Nanobody designs against papillomavirus protein E6

Target, protein E6 from Papillomaviridae: MEFISPIIVGNYDFLGIVFQPAPVTIKDMFCKALSLFSMAGVSPTSVDEYCKTFDVSFFNVKIPCLFCNFDLSLVDLAGFVNKGLSLVWRGNKCFACCIKCLKLSAKFERENFMRCTVSGEALEYLLKEPLSQIIIRCLYCYKRLDFIEKIDCCYAELPFCLIRCHWRNCCRLCRFENERSRT

Starting nanobody, numbered sequentially along the chain: QVQLQESGGGLVQAGDSLRLSCTTSGSISGISDMGWFRQAPGEEREFGASISRSDRTKYADSVKGRFTISRDNAKNTVYLQMNSLKAEDTAVYYCAALTSGTYGRNTPSLYWGQGTQVTVSS

Every structure and outcome here comes from computational prediction, and none has been measured.

1. The first design swaps A to D at position 96, in the binder's CDR3, and the modelled interaction gets weaker. Neither the starting nanobody nor this variant can be placed on the target with confidence, so there are no contacts to explain the difference. The starting sequence remains the incumbent, the best design so far.

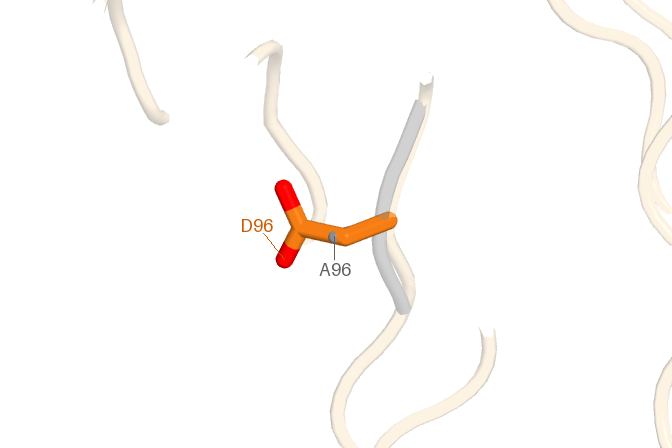
A to D at position 96, with the old binder overlaid on the new pose and no target residue near enough to draw; close-ups show the old side chain in gray, the new in orange and target residues in blue. In every panel, a dashed line is a polar contact in that particular model; the text goes by what most predictions agree on, which may be fewer bonds.

2. Swapping L to P at position 110, also in CDR3, weakens the modelled interaction. Proline restricts the backbone and removes its hydrogen-bond donor, but with the pose uncertain both before and after, the cause cannot be traced. The binder keeps L110.

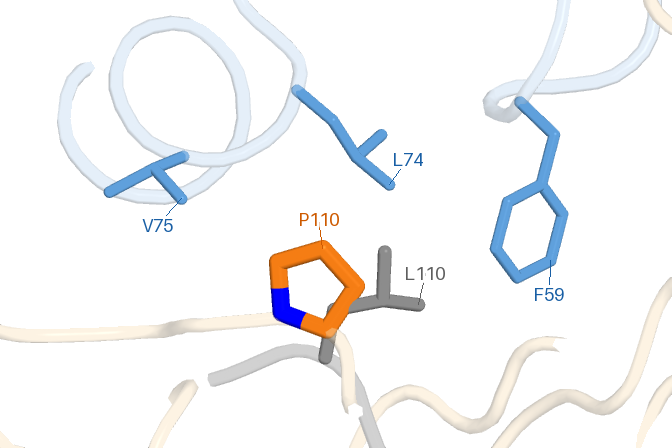
L to P at position 110, with target residues F59, L74 and V75.

3. With D to E at position 33, in CDR1, the modelled interaction gets stronger. The nanobody now has a credible pose, in which its E33 lies against the target's F59. Glutamate keeps the negative charge and adds a methylene group, which may supply the reach and nonpolar surface to meet that ring. The earlier pose is too uncertain for a direct comparison. This design becomes the incumbent.

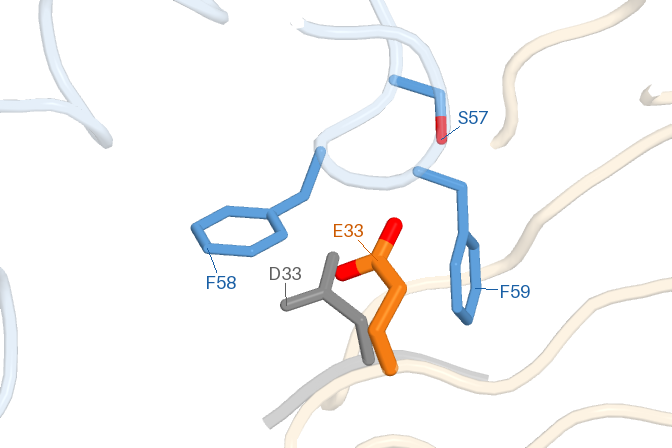
D to E at position 33, with target residues S57, F58 and F59.

4. The next swap is K to Y at position 58, in CDR2, and it makes the modelled interaction much stronger. The binder's lysine rests against the target's D55 and S57 and forms a salt bridge with D55. Tyrosine touches both residues, trades the salt bridge for a hydrogen bond to D55, and also reaches the target's V56. A broad, rigid ring with a polar tip probably fits this loop better than a flexible charged chain. The new incumbent carries E33 and Y58.

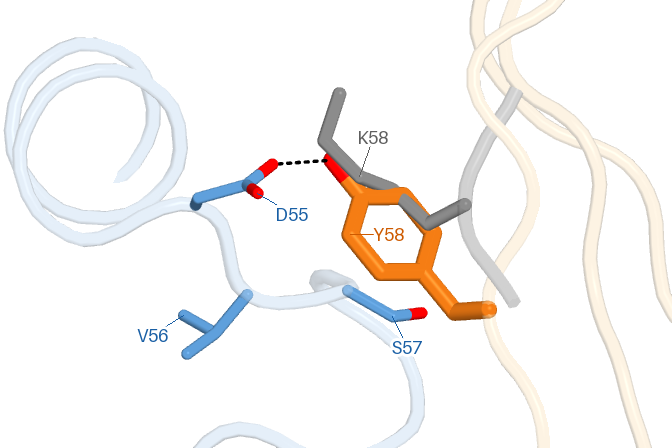
K to Y at position 58, with target residues D55, V56 and S57.

5. Changing L to V at position 110 gives a weaker modelled interaction. In the incumbent, the binder's L110 spans F59 on the target's loop and L74 and V75 on a target helix. Valine retains only L74. It is still hydrophobic, but it appears too short to cover this patch, and the swap is dropped.

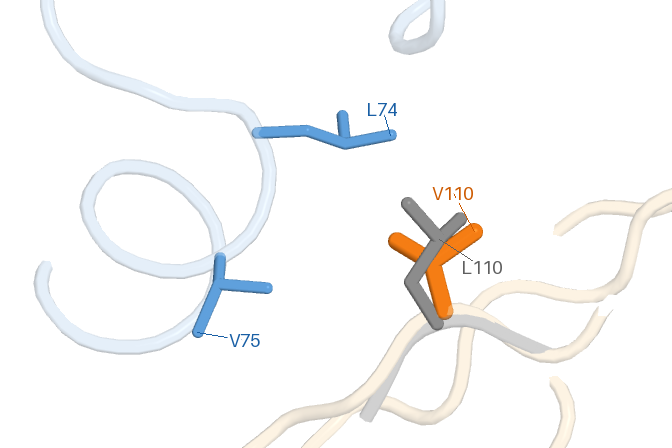
L to V at position 110, with the old binder overlaid on the new pose and target residues L74 and V75 drawn.

6. This design swaps S to R at position 50, in CDR2, and the modelled interaction gets much weaker. The binder's S50 hydrogen-bonds to the target's S57 and sits against its F59. With arginine there, no reliable pose remains. A likely reading is that a space suited to serine cannot hold a long, charged side chain. The incumbent stands.

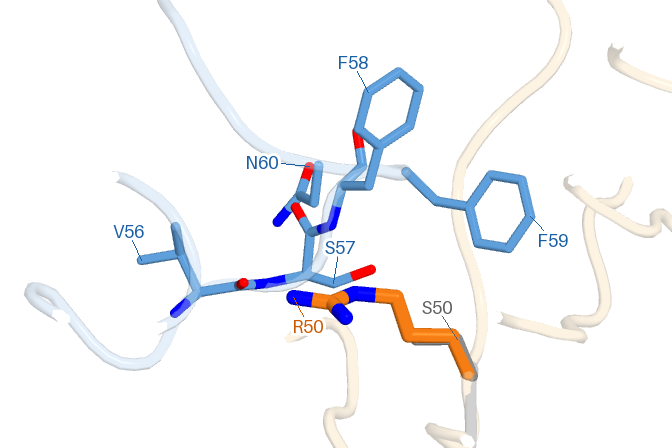
S to R at position 50, with the variant overlaid on the earlier design's pose and target residues V56, S57, F58, F59 and N60 drawn.

7. L to P at position 110 comes up again, now alongside E33 and Y58, and the modelled interaction is about unchanged. Proline gives up leucine's contact with the target's F59 but holds on to L74 and V75. Valine loses both F59 and V75, so covering the two helix residues may matter more here than reaching F59. The same swap weakens the prediction in design 2, which suggests that its effect depends on the rest of the binder. L110 stays.

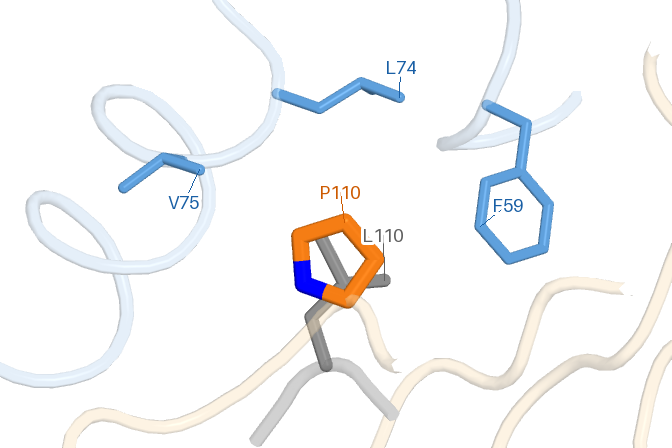
L to P at position 110, with target residues F59, L74 and V75.

8. After a swap of E to Y at position 33, the modelled interaction holds roughly steady. In the incumbent, the binder's E33 hydrogen-bonds to the target's S57 and touches S57 and F59. Tyrosine instead hydrogen-bonds to the target's D48 and lies against F58 and F59, and the pose shifts. The binder's L98, R105 and T107 gain contacts with the target's A78, F176 and L173, respectively. Meanwhile the binder's Y58 loses its hydrogen bond to target D55, and its L110 and W112 come away from target L74. Gains and losses seem to cancel, and E33 is kept.

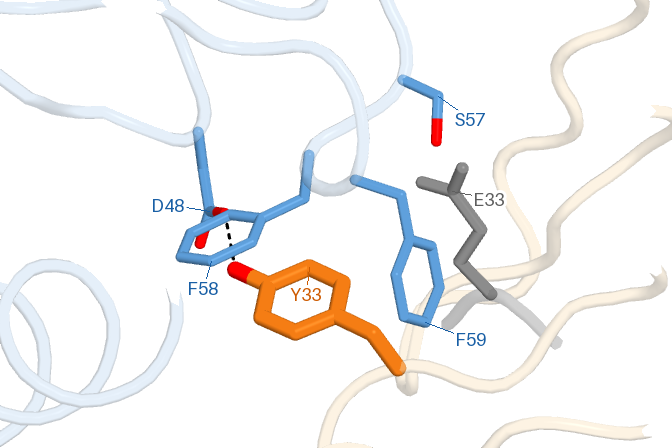
E to Y at position 33, with target residues D48, S57, F58 and F59.

9. Swapping P to S at position 108, in CDR3, makes little difference to the modelled interaction. The binder's proline rests on V81 and N82 of the target helix. Serine loses that packing but makes a backbone hydrogen bond to N82, and the binder's E33 picks up a hydrogen bond to the backbone of the target's F58. The new polar contacts may just offset the lost packing. The incumbent is unchanged.

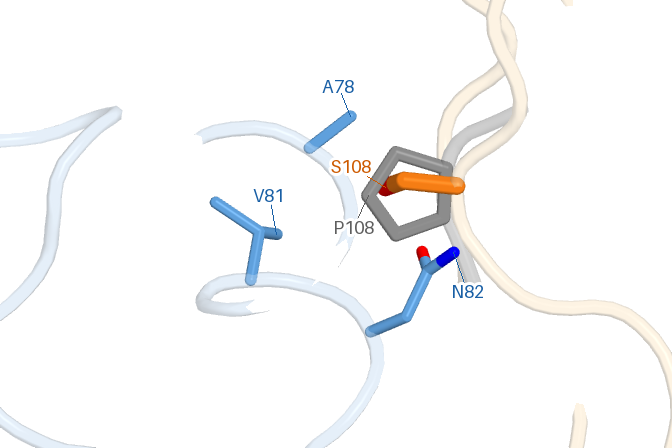
P to S at position 108, with target residues A78, V81 and N82.

10. With Y to R at position 58, the modelled interaction weakens sharply. Arginine forms a salt bridge with the target's D55, hydrogen-bonds to that residue's backbone and still touches D55 and S57, but it lacks tyrosine's contact with the target's V56. Both lysine and arginine pair with the acid, miss V56 and fall well behind tyrosine. This suggests that the ring's fit along the loop counts for more than charge pairing. The binder keeps Y58.

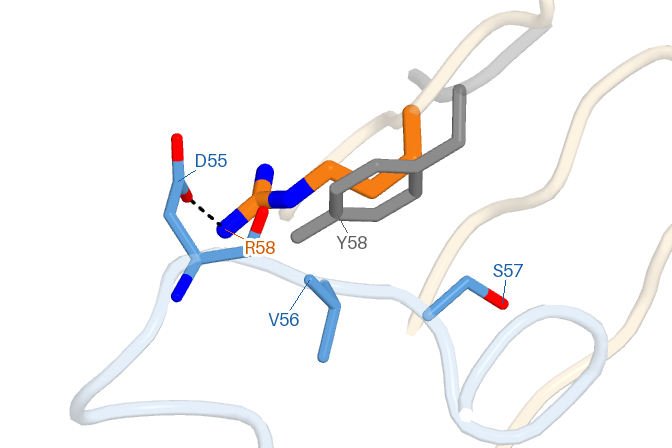
Y to R at position 58, with target residues D55, V56 and S57.

11. The next design swaps P to L at position 108, strengthening the modelled interaction. Where proline touches the target's V81 and N82, leucine nestles against F58, A78 and V81 and makes a backbone hydrogen bond to N82. Serine makes that bond too without an overall gain, so the benefit probably comes from adding a hydrophobic side chain that bridges the target's loop and helix. This design takes over as the incumbent, with E33, Y58 and L108.

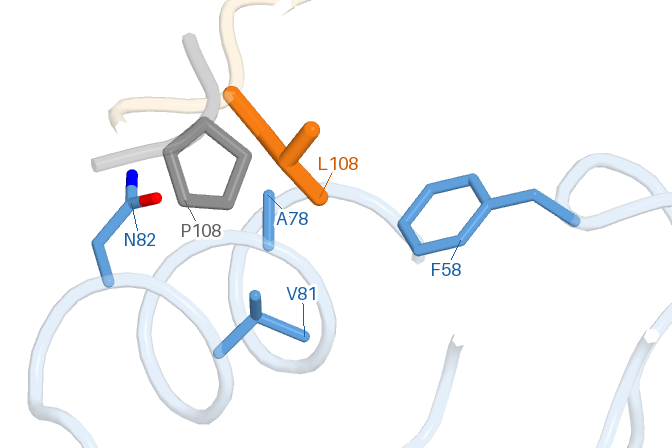
P to L at position 108, with target residues F58, A78, V81 and N82.

12. From there, L to N at position 108 leaves the modelled interaction weaker. Asparagine makes no consistent contact with the target, so the packing on F58, A78 and V81 and the backbone bond to N82 are all lost. It is close to leucine in size, but its polar amide is presumably a poor match for this nonpolar patch. Why it also loses a backbone bond that serine can make is unclear. L108 is retained.

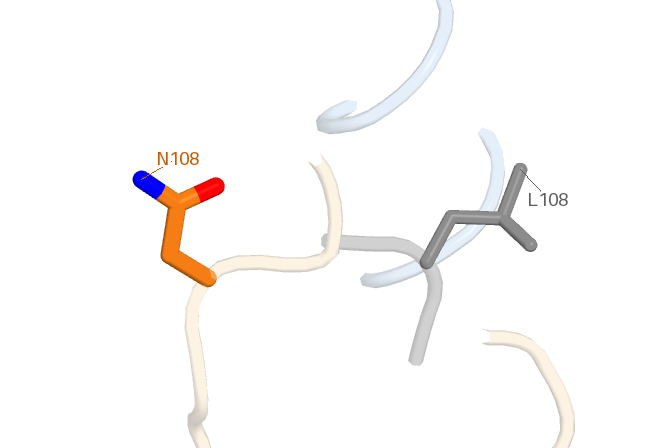
L to N at position 108, with the old binder overlaid on the new pose and no target residue near enough to draw.

13. When the swap is G to L at position 35, in CDR1, the modelled interaction becomes far weaker. The binder's G35 only grazes the target's F59, and with leucine the pose becomes uncertain. Glycine may matter for the room it leaves: a bulky side chain could occupy the space that F59 needs, or disturb the nanobody's own packing. The swap is discarded.

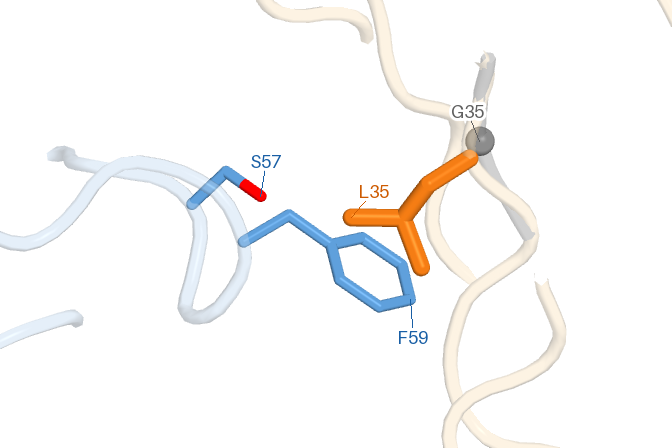
G to L at position 35, with the variant overlaid on the earlier design's pose and target residues S57 and F59 drawn.

14. N to G at position 106, in CDR3, leaves the modelled interaction essentially where it is. The binder's asparagine just brushes the target's N82, and glycine has no lasting contact. The binder's R105 is also no longer close to the target's R172, which separates two positive charges without any evident net benefit. The incumbent keeps N106.

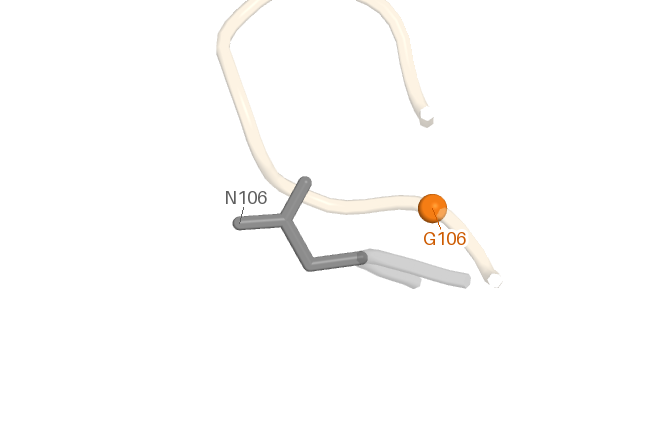
N to G at position 106, with no target residue near enough to draw.

15. Swapping I to G at position 28, in CDR1, brings no clear change in the modelled interaction. Neither residue makes a persistent contact with the target, which probably explains why removing the side chain matters so little. I28 stays.

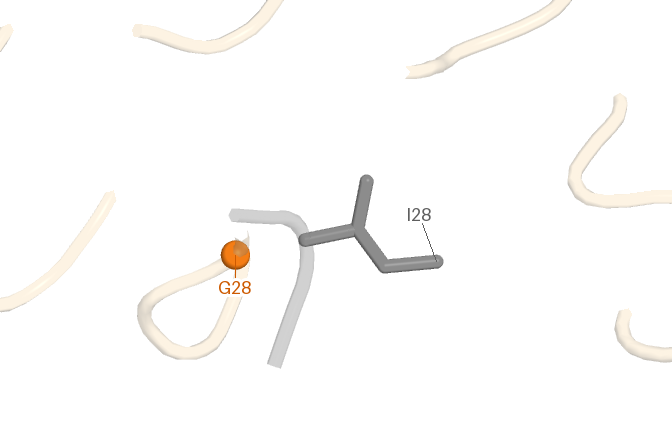
I to G at position 28, with the old binder overlaid on the new pose and no target residue near enough to draw.

The best design overall is design 11, which carries D to E at position 33, K to Y at position 58 and P to L at position 108. Its modelled interaction is much stronger than that of the starting nanobody, and its interface is predicted with confidence.

Final sequence: QVQLQESGGGLVQAGDSLRLSCTTSGSISGISEMGWFRQAPGEEREFGASISRSDRTYYADSVKGRFTISRDNAKNTVYLQMNSLKAEDTAVYYCAALTSGTYGRNTLSLYWGQGTQVTVSS

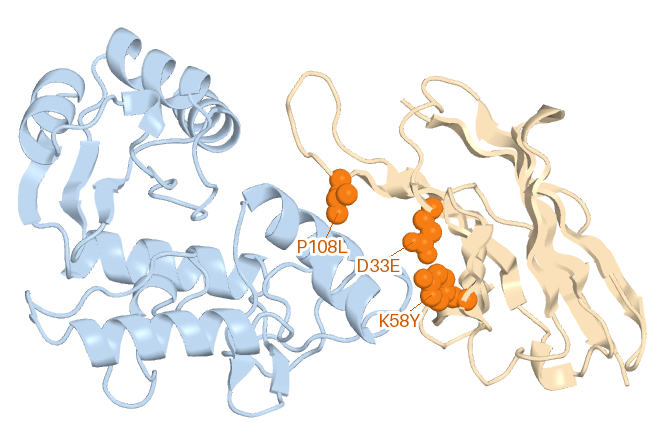
The whole final complex, with the target in pale blue, the binder in pale orange and the side chains that differ from the start as orange spheres.

The predictions favor a binder that surrounds the target's F59 and covers the neighboring helix with nonpolar side chains. The binder's E33, S50, A96, L98 and L110 and its framework residues F37 and F47 all meet F59, while its F37, L110 and W112 cover the target's L74. Leucine is favored at binder position 108, where it joins target F58 to A78 and V81. At position 110, leucine or, in the improved background, proline reaches both L74 and V75 of the target.

Along the target's loop from D55 to S57, the predictions favor tyrosine at binder position 58, combining packing with a hydrogen bond, while the binder's R56 supplies a salt bridge to D55. Position 33 does better with glutamate than with aspartate, and tyrosine does about as well in a shifted pose. Binder positions 35 and 50 appear to need small residues, whereas 28 and 106 tolerate glycine. The choices to avoid, by these predictions, are leucine at 35, arginine at 50, lysine or arginine at 58, asparagine at 108, valine at 110 and, on less certain structural evidence, aspartate at 96.